The binder covered a surface built from target strands, an adjoining loop and the side of a helix, where isoleucine, leucine and proline lay among polar and charged side chains. The target was a HicB-like antitoxin domain-containing protein from Hyphomicrobiales, and the binder a 64-residue minibinder.

Target sequence: MEYTYQAKLESDPDGGFIVTFPDVPEAITAGENRAEALENAVEALGLALRSYPMRGLPLPMPQQYKDLVEVTVDAWNALKLAVVEAFNEANITKTELAHRLGKKETEARRILDPNYPTKLQTLEQALSVLGKQVVITIKDAA

Starting binder sequence: MKLLAKVIKVKGKLHFVFYGREEMTPEDFEEAHKLAIEAVKKKAPASIYKDEKTGEIIIEYEPR

Modelled complex:
Amino acid sequence: MEYTYQAKLESDPDGGFIVTFPDVPEAITAGENRAEALENAVEALGLALRSYPMRGLPLPMPQQYKDLVEVTVDAWNALKLAVVEAFNEANITKTELAHRLGKKETEARRILDPNYPTKLQTLEQALSVLGKQVVITIKDAA
Amino acid sequence: MKLLAKVIKVKGKLHFVFYGREEMTPEDFEEAHKLAIEAVKKKAPASIYKDEKTGEIIIEYEPR
């Protein structure tokens, strides 16, 4: 599972950049320079992608575009989105998820809430009981 | 006036929020999206509405 989408950076006449995502129209941001715009784009993408499960929609399918930049969400958003997707794939009840975690159903509902700030350790535990293993790769910044 | 979307400032960054996107027509969504891009370019928080009497999509910027 990878939450990477291509972004379009356009120079703004007043200086700086506007960032849009052809496949995630909800993700719109800007920055005073390219580096800032891309940093803001990571956050905007994460917020926009979490809006899809809130609306009961599948995530947009990333397409390939000529001369666009790849942007990947931050770790917290990646794990949260992965938990929600893994839960939907498992086709189990929230009560079953709570049972596997040894938690109350209200806590399982919070874990599955795309906007609830669940701790990273809890997201990792949720993925584990849903049959997913988290693998982390560290790359040099482009 | 029906609220369709907002451009809001959260922690100093502008974000785009839809209200009832699933109920919008594709044309209304495209127009709201264009207006949101303009608000982000202006660094200006705003609300985007549909005038149910005329069908027009309207943006209202927050005072500076």

Nothing here was measured experimentally; all structures and binding effects were computational predictions. At the start, the binder's first helix lay across target Ile18, Thr20, Pro25, Ile28 and Thr29, while its second strand met target Glu26, Ile28, Glu43 and Leu47. Each trial made one or more swaps in the best design so far, called the parent.

In trial 1, the K13Q+H15N+F16Y variant was predicted to perform on par with the parent and was not kept. In a binder loop, Gln13 still touched target Asn40 but lacked the lysine's hydrogen bond to it and salt bridge to target Glu43. Binder Lys11 paired with that glutamate instead, perhaps compensating. On the binder's second strand, Asn15 traded target Glu43 for Ala44 while keeping Leu47, and Tyr16 retained the phenylalanine's contacts.

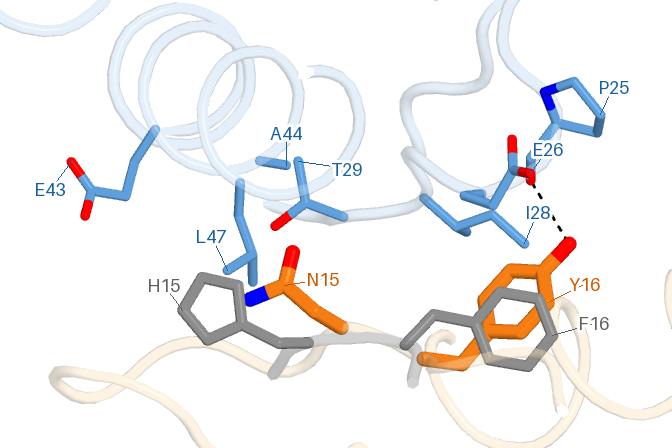
F16Y and H15N near target Glu26, Ile28, Glu43 and Leu47, with old side chains gray, new ones orange and target residues blue. The close-ups each come from a single predicted structure, whose polar contacts are dashed; only those that persist from model to model count as bonds in the text.

Trial 2, F16R, gave a gain in predicted affinity and became the parent. Binder Phe16 had rested against target Glu26 and Ile28, whereas the arginine only grazed Glu26. A flexible, positive side chain may have suited that acidic neighbor, but the sparser contacts did not explain the gain.

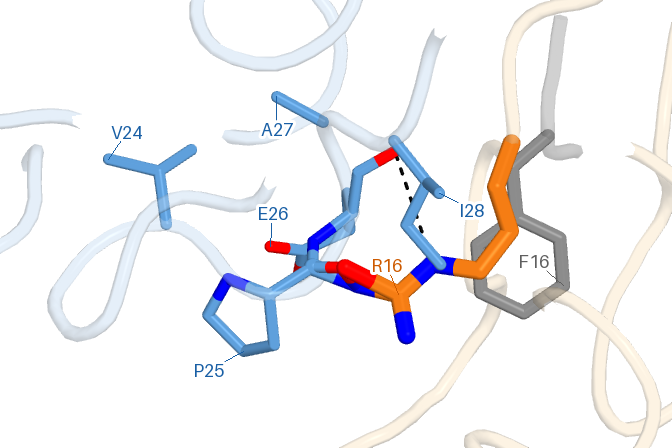
F16R beside target Pro25, Glu26 and Ile28.

In trial 3, modelling indicated that R16Y+R21V+F29W greatly weakened the interface. In the parent, binder Arg16 and Arg21 had brushed target Glu26 and Arg55, respectively, and binder Phe29 had leaned on target Pro25. The variant could not be placed reliably, so the removal of the arginines could not be separated from the larger ring on the helix.

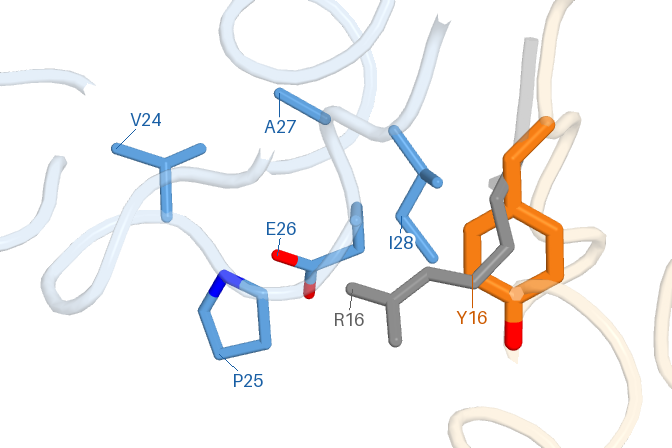
R16Y beside target Pro25, Glu26 and Ile28.

The K13Q+I57V variant of trial 4 was predicted to outperform the parent, and both swaps were carried forward. Binder Lys13 had hydrogen-bonded to target Asn40; Gln13 instead lay against target Ala30 and used its own backbone to bond to target Thr29. Binder position 57, on the fourth strand, made no lasting contact in either form. Better seating of the loop against the target strand was a plausible cause, though neither swap was tested alone.

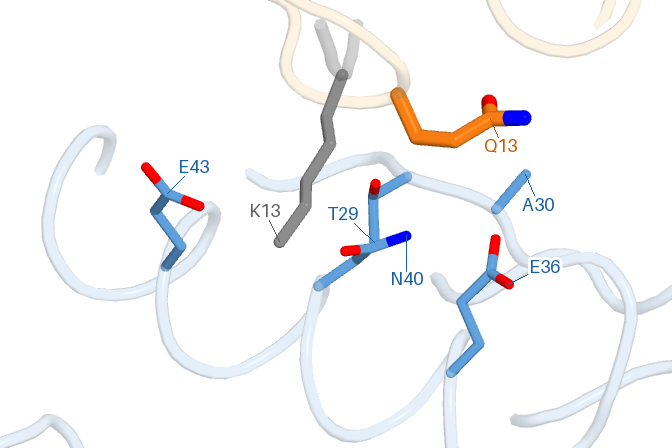
K13Q near target Thr29, Ala30 and Asn40.

Trial 5, L14I, brought essentially no change in computed affinity, and the parent stayed. On the binder's second strand, Leu14 had touched target Glu43, Ala44 and Leu47, while the isoleucine met Asn40 and Glu43. The differently branched side chain apparently exchanged one patch of the target helix for a comparable one.

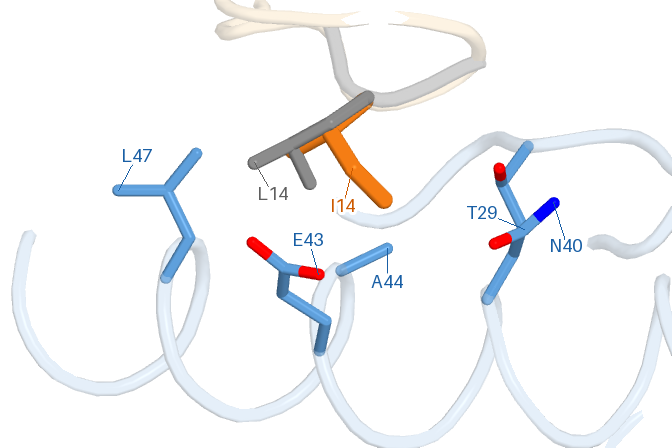
L14I facing target Asn40, Glu43, Ala44 and Leu47.

For trial 6, K11N+L14N+R21E left the modelled interface far weaker. Binder Asn14 hydrogen-bonded to target Glu43 but gave up the leucine's contacts with Ala44 and Leu47, and binder Arg16 also lost a contact it had by then made with target Leu47. Binder positions 11 and 21 had no steady partners before or after. Lost nonpolar coverage of the target helix may have mattered, as may a more negative binder facing an acidic surface.

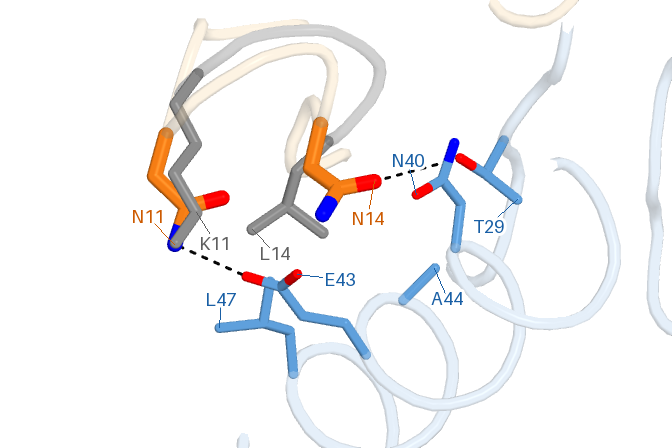
L14N and K11N with target Asn40, Glu43, Ala44 and Leu47.

In trial 7, Q13K+L14I+Y19F was predicted to perform far worse than the parent. The binder shifted, with its Lys13 leaving target Thr29 and Ala30 for Asn40 and its Ile14 only skimming the target strand. Binder Phe19 lacked the tyrosine's hydrogen bond to the backbone of target Pro25, and binder Val17 lost target Glu26. Since L14I alone had been neutral, the other swaps or the combination were the likelier cause.

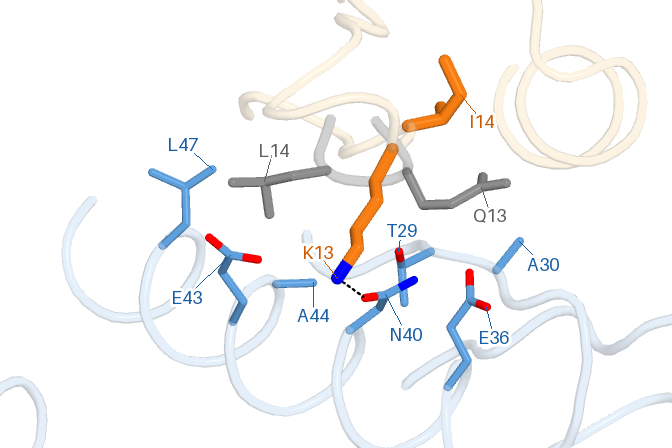
L14I and Q13K near target Thr29, Ala30, Asn40 and Glu43.

Trial 8, R21N+H33Q+K41R, produced a loss in predicted affinity. On the binder helix, Arg41 preserved the lysine's salt bridge to target Asp12 and its contact with Ile18, while binder position 21 remained unengaged. Binder Gln33 scarcely reached target Pro25, where the histidine had rested, suggesting that a flat ring fitted the proline better than a flexible amide.

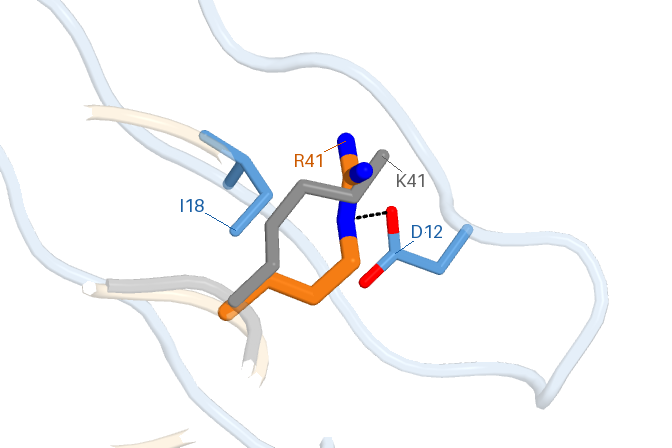
K41R beside target Asp12 and Ile18.

In trial 9, R21A+V40A sharply weakened the computed interface. Binder Val40 had sat against target Ile28 and Thr29, but alanine made only glancing contact with Ile18 and Ile28. Binder Ala21 brushed target Glu26 and Arg55, where the arginine had held no steady contact. The binder moved, its Gln13 bonding to target Asn40 and its Val17 leaving target Glu26. The valine's bulk may have helped seat the helix.

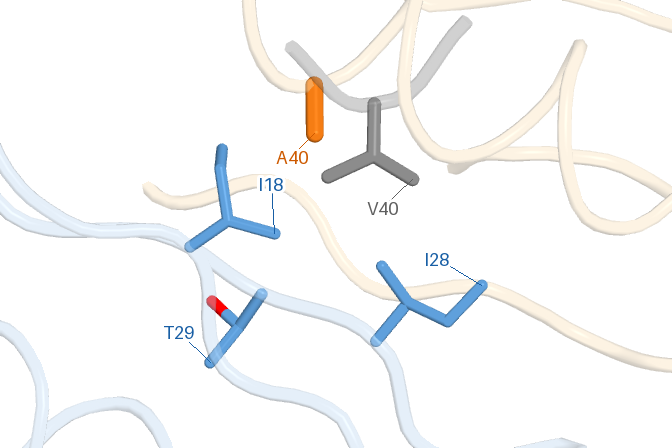
V40A facing target Ile18, Ile28 and Thr29.

The V10I+L14I+V17I variant of trial 10 did better than the parent in the predictions and replaced it. Binder Ile10 still only grazed target Leu47, binder Ile14 moved to target Asn40 and Glu43 as in trial 5, and binder Ile17 kept target Glu26 and Ile28. Elsewhere, binder His33 reached target Thr20, and binder Arg16 hydrogen-bonded to target Asn115 while nearing the like charge of Arg50. Slightly larger strand side chains may have improved the fit, but no single swap could be credited.

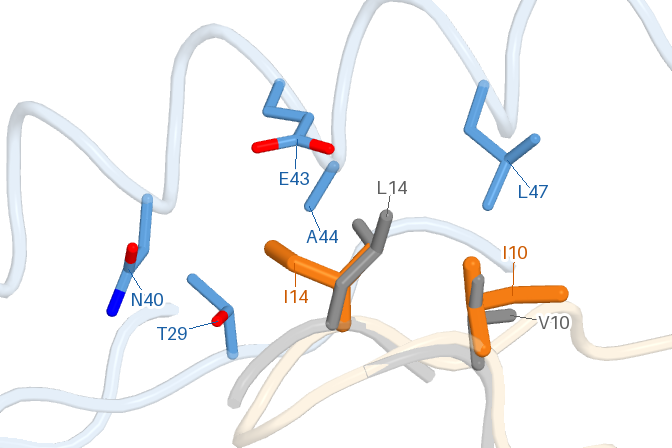
L14I and V10I near target Asn40, Glu43 and Leu47.

Trial 11, Q13K+I17V+Y19F, showed a large loss in expected affinity. Binder Lys13 gave up target Thr29 and Ala30 for a faint touch on Glu36, and binder Val17 kept target Ile28 but not Glu26. Binder Phe19 lost target Pro25, although its backbone bonded to target Arg55. The links from binder Arg16 to target Asn115 and binder Lys41 to target Asp12 also disappeared, suggesting a widespread disturbance.

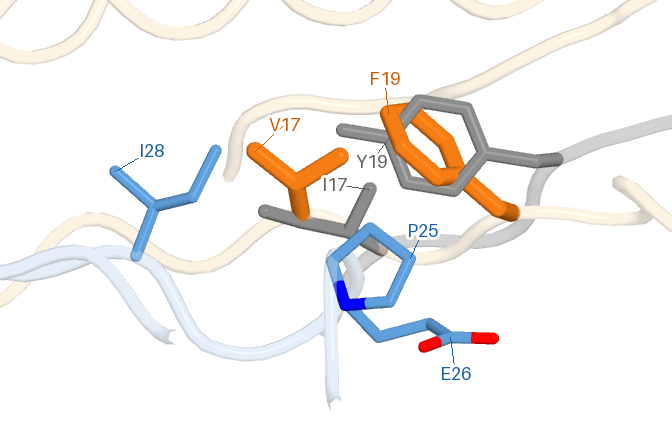
Y19F and I17V beside target Pro25, Glu26 and Ile28.

For trial 12, modelling of Q13S+R21Y+K41Y gave a much weaker interface. The swaps replaced the binder's glutamine beside target Thr29 and Ala30, its arginine near target Arg55, and its lysine paired with target Asp12. Tyrosine could not supply that salt bridge, but with no dependable placement of the variant, the cause remained open.

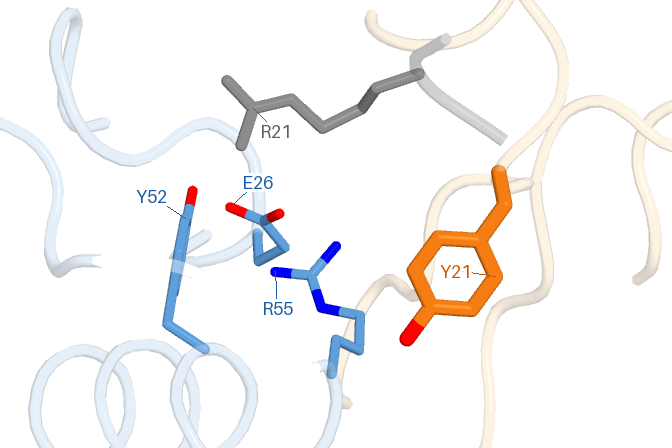
R21Y, laid onto the parent's pose, with target Glu26, Tyr52 and Arg55.

In trial 13, H33Y was predicted to perform far worse than the parent. On the binder helix, tyrosine kept the histidine's contacts with target Pro25 and Ile28 but lost Thr20. Binder Arg21 came against target Pro25, and binder Gln13 let go of target Thr29 and Ala30. In this parent, the larger ring seemed to be accommodated at the expense of the Gln13 loop.

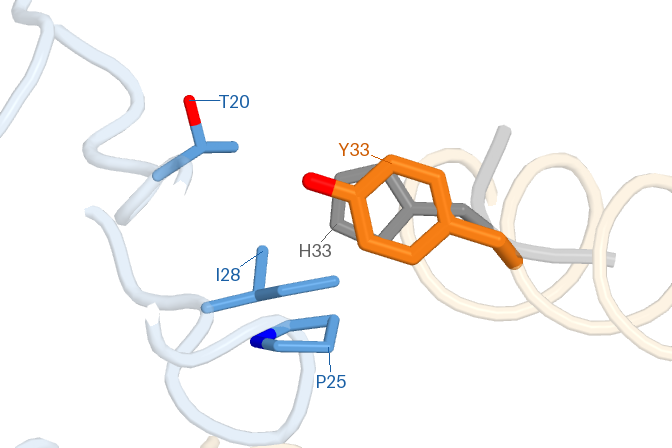
H33Y among target Thr20, Pro25 and Ile28.

Trial 14, R16D+V40W, brought a steep fall in computed affinity. Binder Arg16 had lain along target Leu47 and bonded to Asn115, while binder Val40 had fitted against target Ile28 and Thr29. No trustworthy arrangement emerged for the variant. Aspartate may have been too short despite a charge complementary to target Arg50, or tryptophan too bulky for the valine's place.

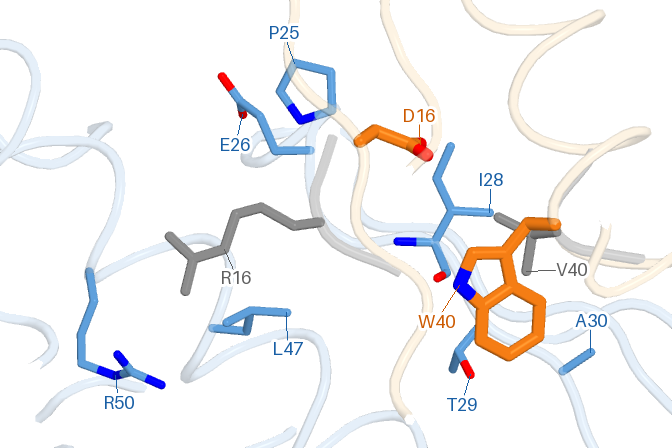
R16D and V40W, laid onto the parent's pose, with target Ile28, Thr29, Leu47 and Arg50.

In trial 15, Q13K+R16L+Y19F severely weakened the modelled interface. The parent's Gln13, Arg16 and Tyr19 had hydrogen-bonded to target Thr29, Asn115 and Pro25, respectively. Leucine and phenylalanine have no side-chain groups for such bonds, but the variant's position was too uncertain to show which change mattered.

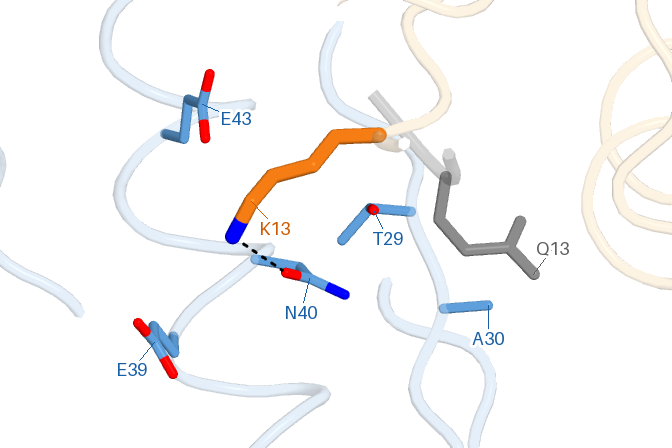
Q13K near target Thr29, Ala30 and Asn40.

The Y19F+G20N+H33Y variant of trial 16 was predicted to perform better and became the parent. Binder Tyr33 kept the histidine's contacts with target Thr20, Pro25 and Ile28. Binder Phe19 stayed against target Pro25 and Glu26 without the hydrogen bond, and binder Arg16 lost its bond to target Asn115. In the binder loop, Asn20 was as unengaged as the glycine. Removing the hydroxyl at position 19 may have made room for Tyr33, or Asn20 may have reshaped the loop; the contacts alone did not explain the gain.

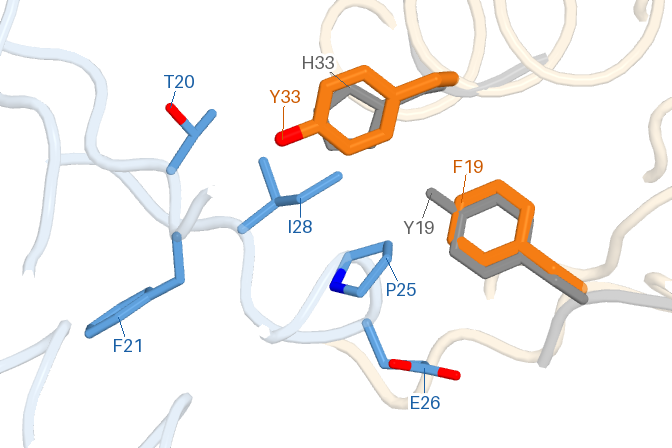
H33Y and Y19F around target Thr20, Pro25, Glu26 and Ile28.

Trial 17, R16M+I17V, gave a large loss in predicted affinity. Binder Arg16 had contacted target Leu47, and binder Ile17 had covered target Glu26 and Ile28. The variant had no reliable bound position. Methionine could in principle lie against a leucine, so the missing charge or the shorter side chain at position 17 may have been responsible.

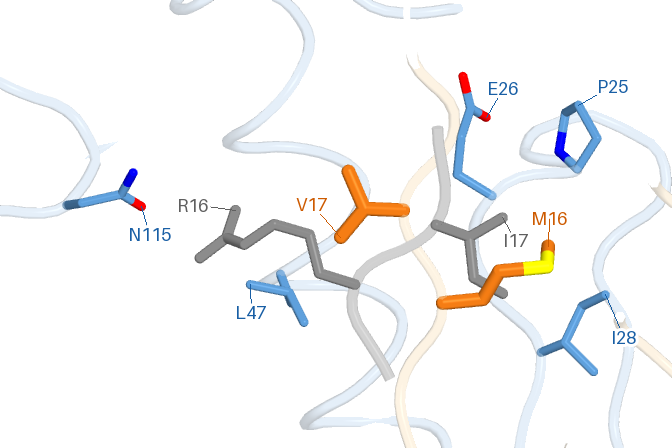
R16M and I17V with target Glu26, Ile28, Leu47 and Asn115.

In trial 18, I17A made the computed interface far weaker. Binder Ala17 still touched target Ile28, but a hydrogen bond between backbones replaced the packing against target Glu26. Binder Gln13, Tyr33 and Lys41 also lost contacts with target Ala30, Thr20 and Asp12, respectively. This isolated swap suggested that nonpolar bulk at position 17 supported much of the interface.

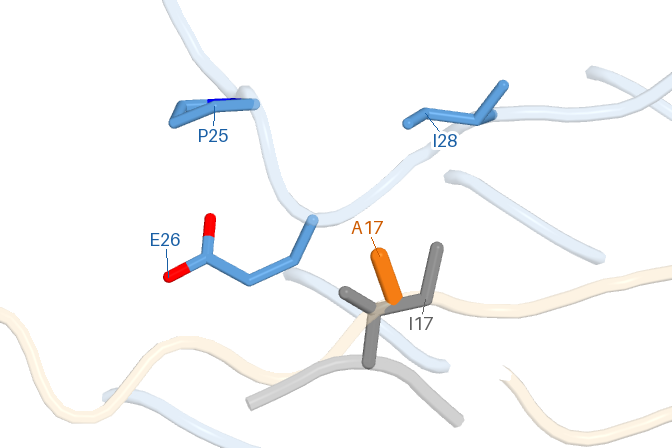
I17A beside target Pro25, Glu26 and Ile28.

In trial 19, F18L+Y33Q+A36L was predicted to fare far worse than the parent. Binder Leu18 lost the phenylalanine's light touch on target Arg55, and binder Gln33 left target Thr20 and only skimmed Pro25 and Ile28. Binder Leu36 met target Ile28 more fully than alanine had, and binder Arg21 formed a salt bridge with target Glu26. As in trial 8, losing the ring at position 33 was a plausible but unisolated cause.

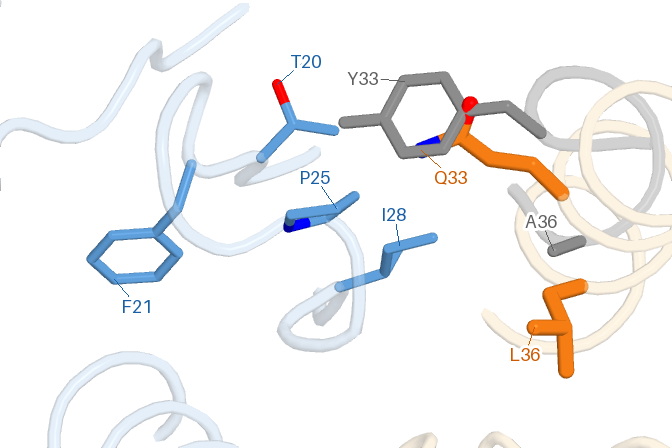
Y33Q and A36L near target Thr20, Pro25 and Ile28.

The best design was that of trial 16, predicted to bind far better than the start and modelled with a confident interface. It carried V10I+K13Q+L14I+F16R+V17I+Y19F+G20N+H33Y+I57V.

Final binder sequence: MKLLAKVIKIKGQIHRIFFNREEMTPEDFEEAYKLAIEAVKKKAPASIYKDEKTGEVIIEYEPR

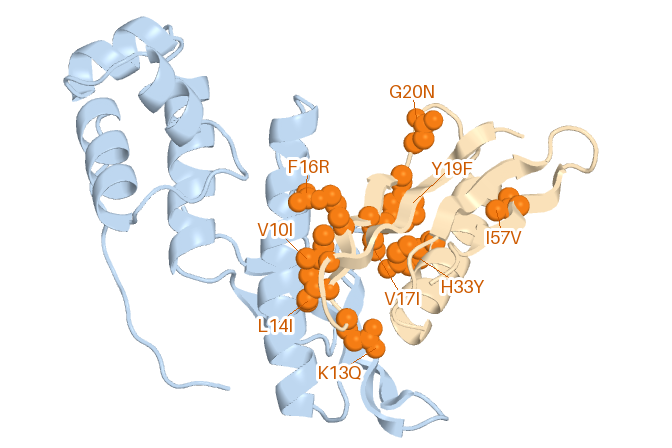
The whole final complex, with the target pale blue, the binder pale orange and side chains that differ from the start as orange spheres.

The predictions favored a binder that covered target Pro25, Ile28 and their neighbors with fitted, largely nonpolar side chains. On the binder strand this meant isoleucine at 17 and an aromatic ring at 19. On the binder helix it meant Phe29, Ile37, a medium-sized Val40 and a ring at 33, although position 37 was never varied. Tyrosine at 33 was favored in company with Phe19 and Asn20, and strongly disfavored alone.

Around that center, the favored binder had Gln13 against target Thr29 and Ala30, leucine or isoleucine at 14 against the target helix, and Arg16, an improvement on its own, beside target Leu47. Binder Lys11 and Lys41 supplied positive partners for target Glu43 and Asp12.

The clearest thing to avoid was shrinking binder position 17 to alanine. Restoring Lys13, replacing Arg16 or Arg21, putting asparagine at 14 or glutamine at 33, and making position 40 much smaller or larger all accompanied predicted losses, though only in combined swaps. A new hydrogen bond or salt bridge did not rescue the predicted binding of variants that gave up the central packing.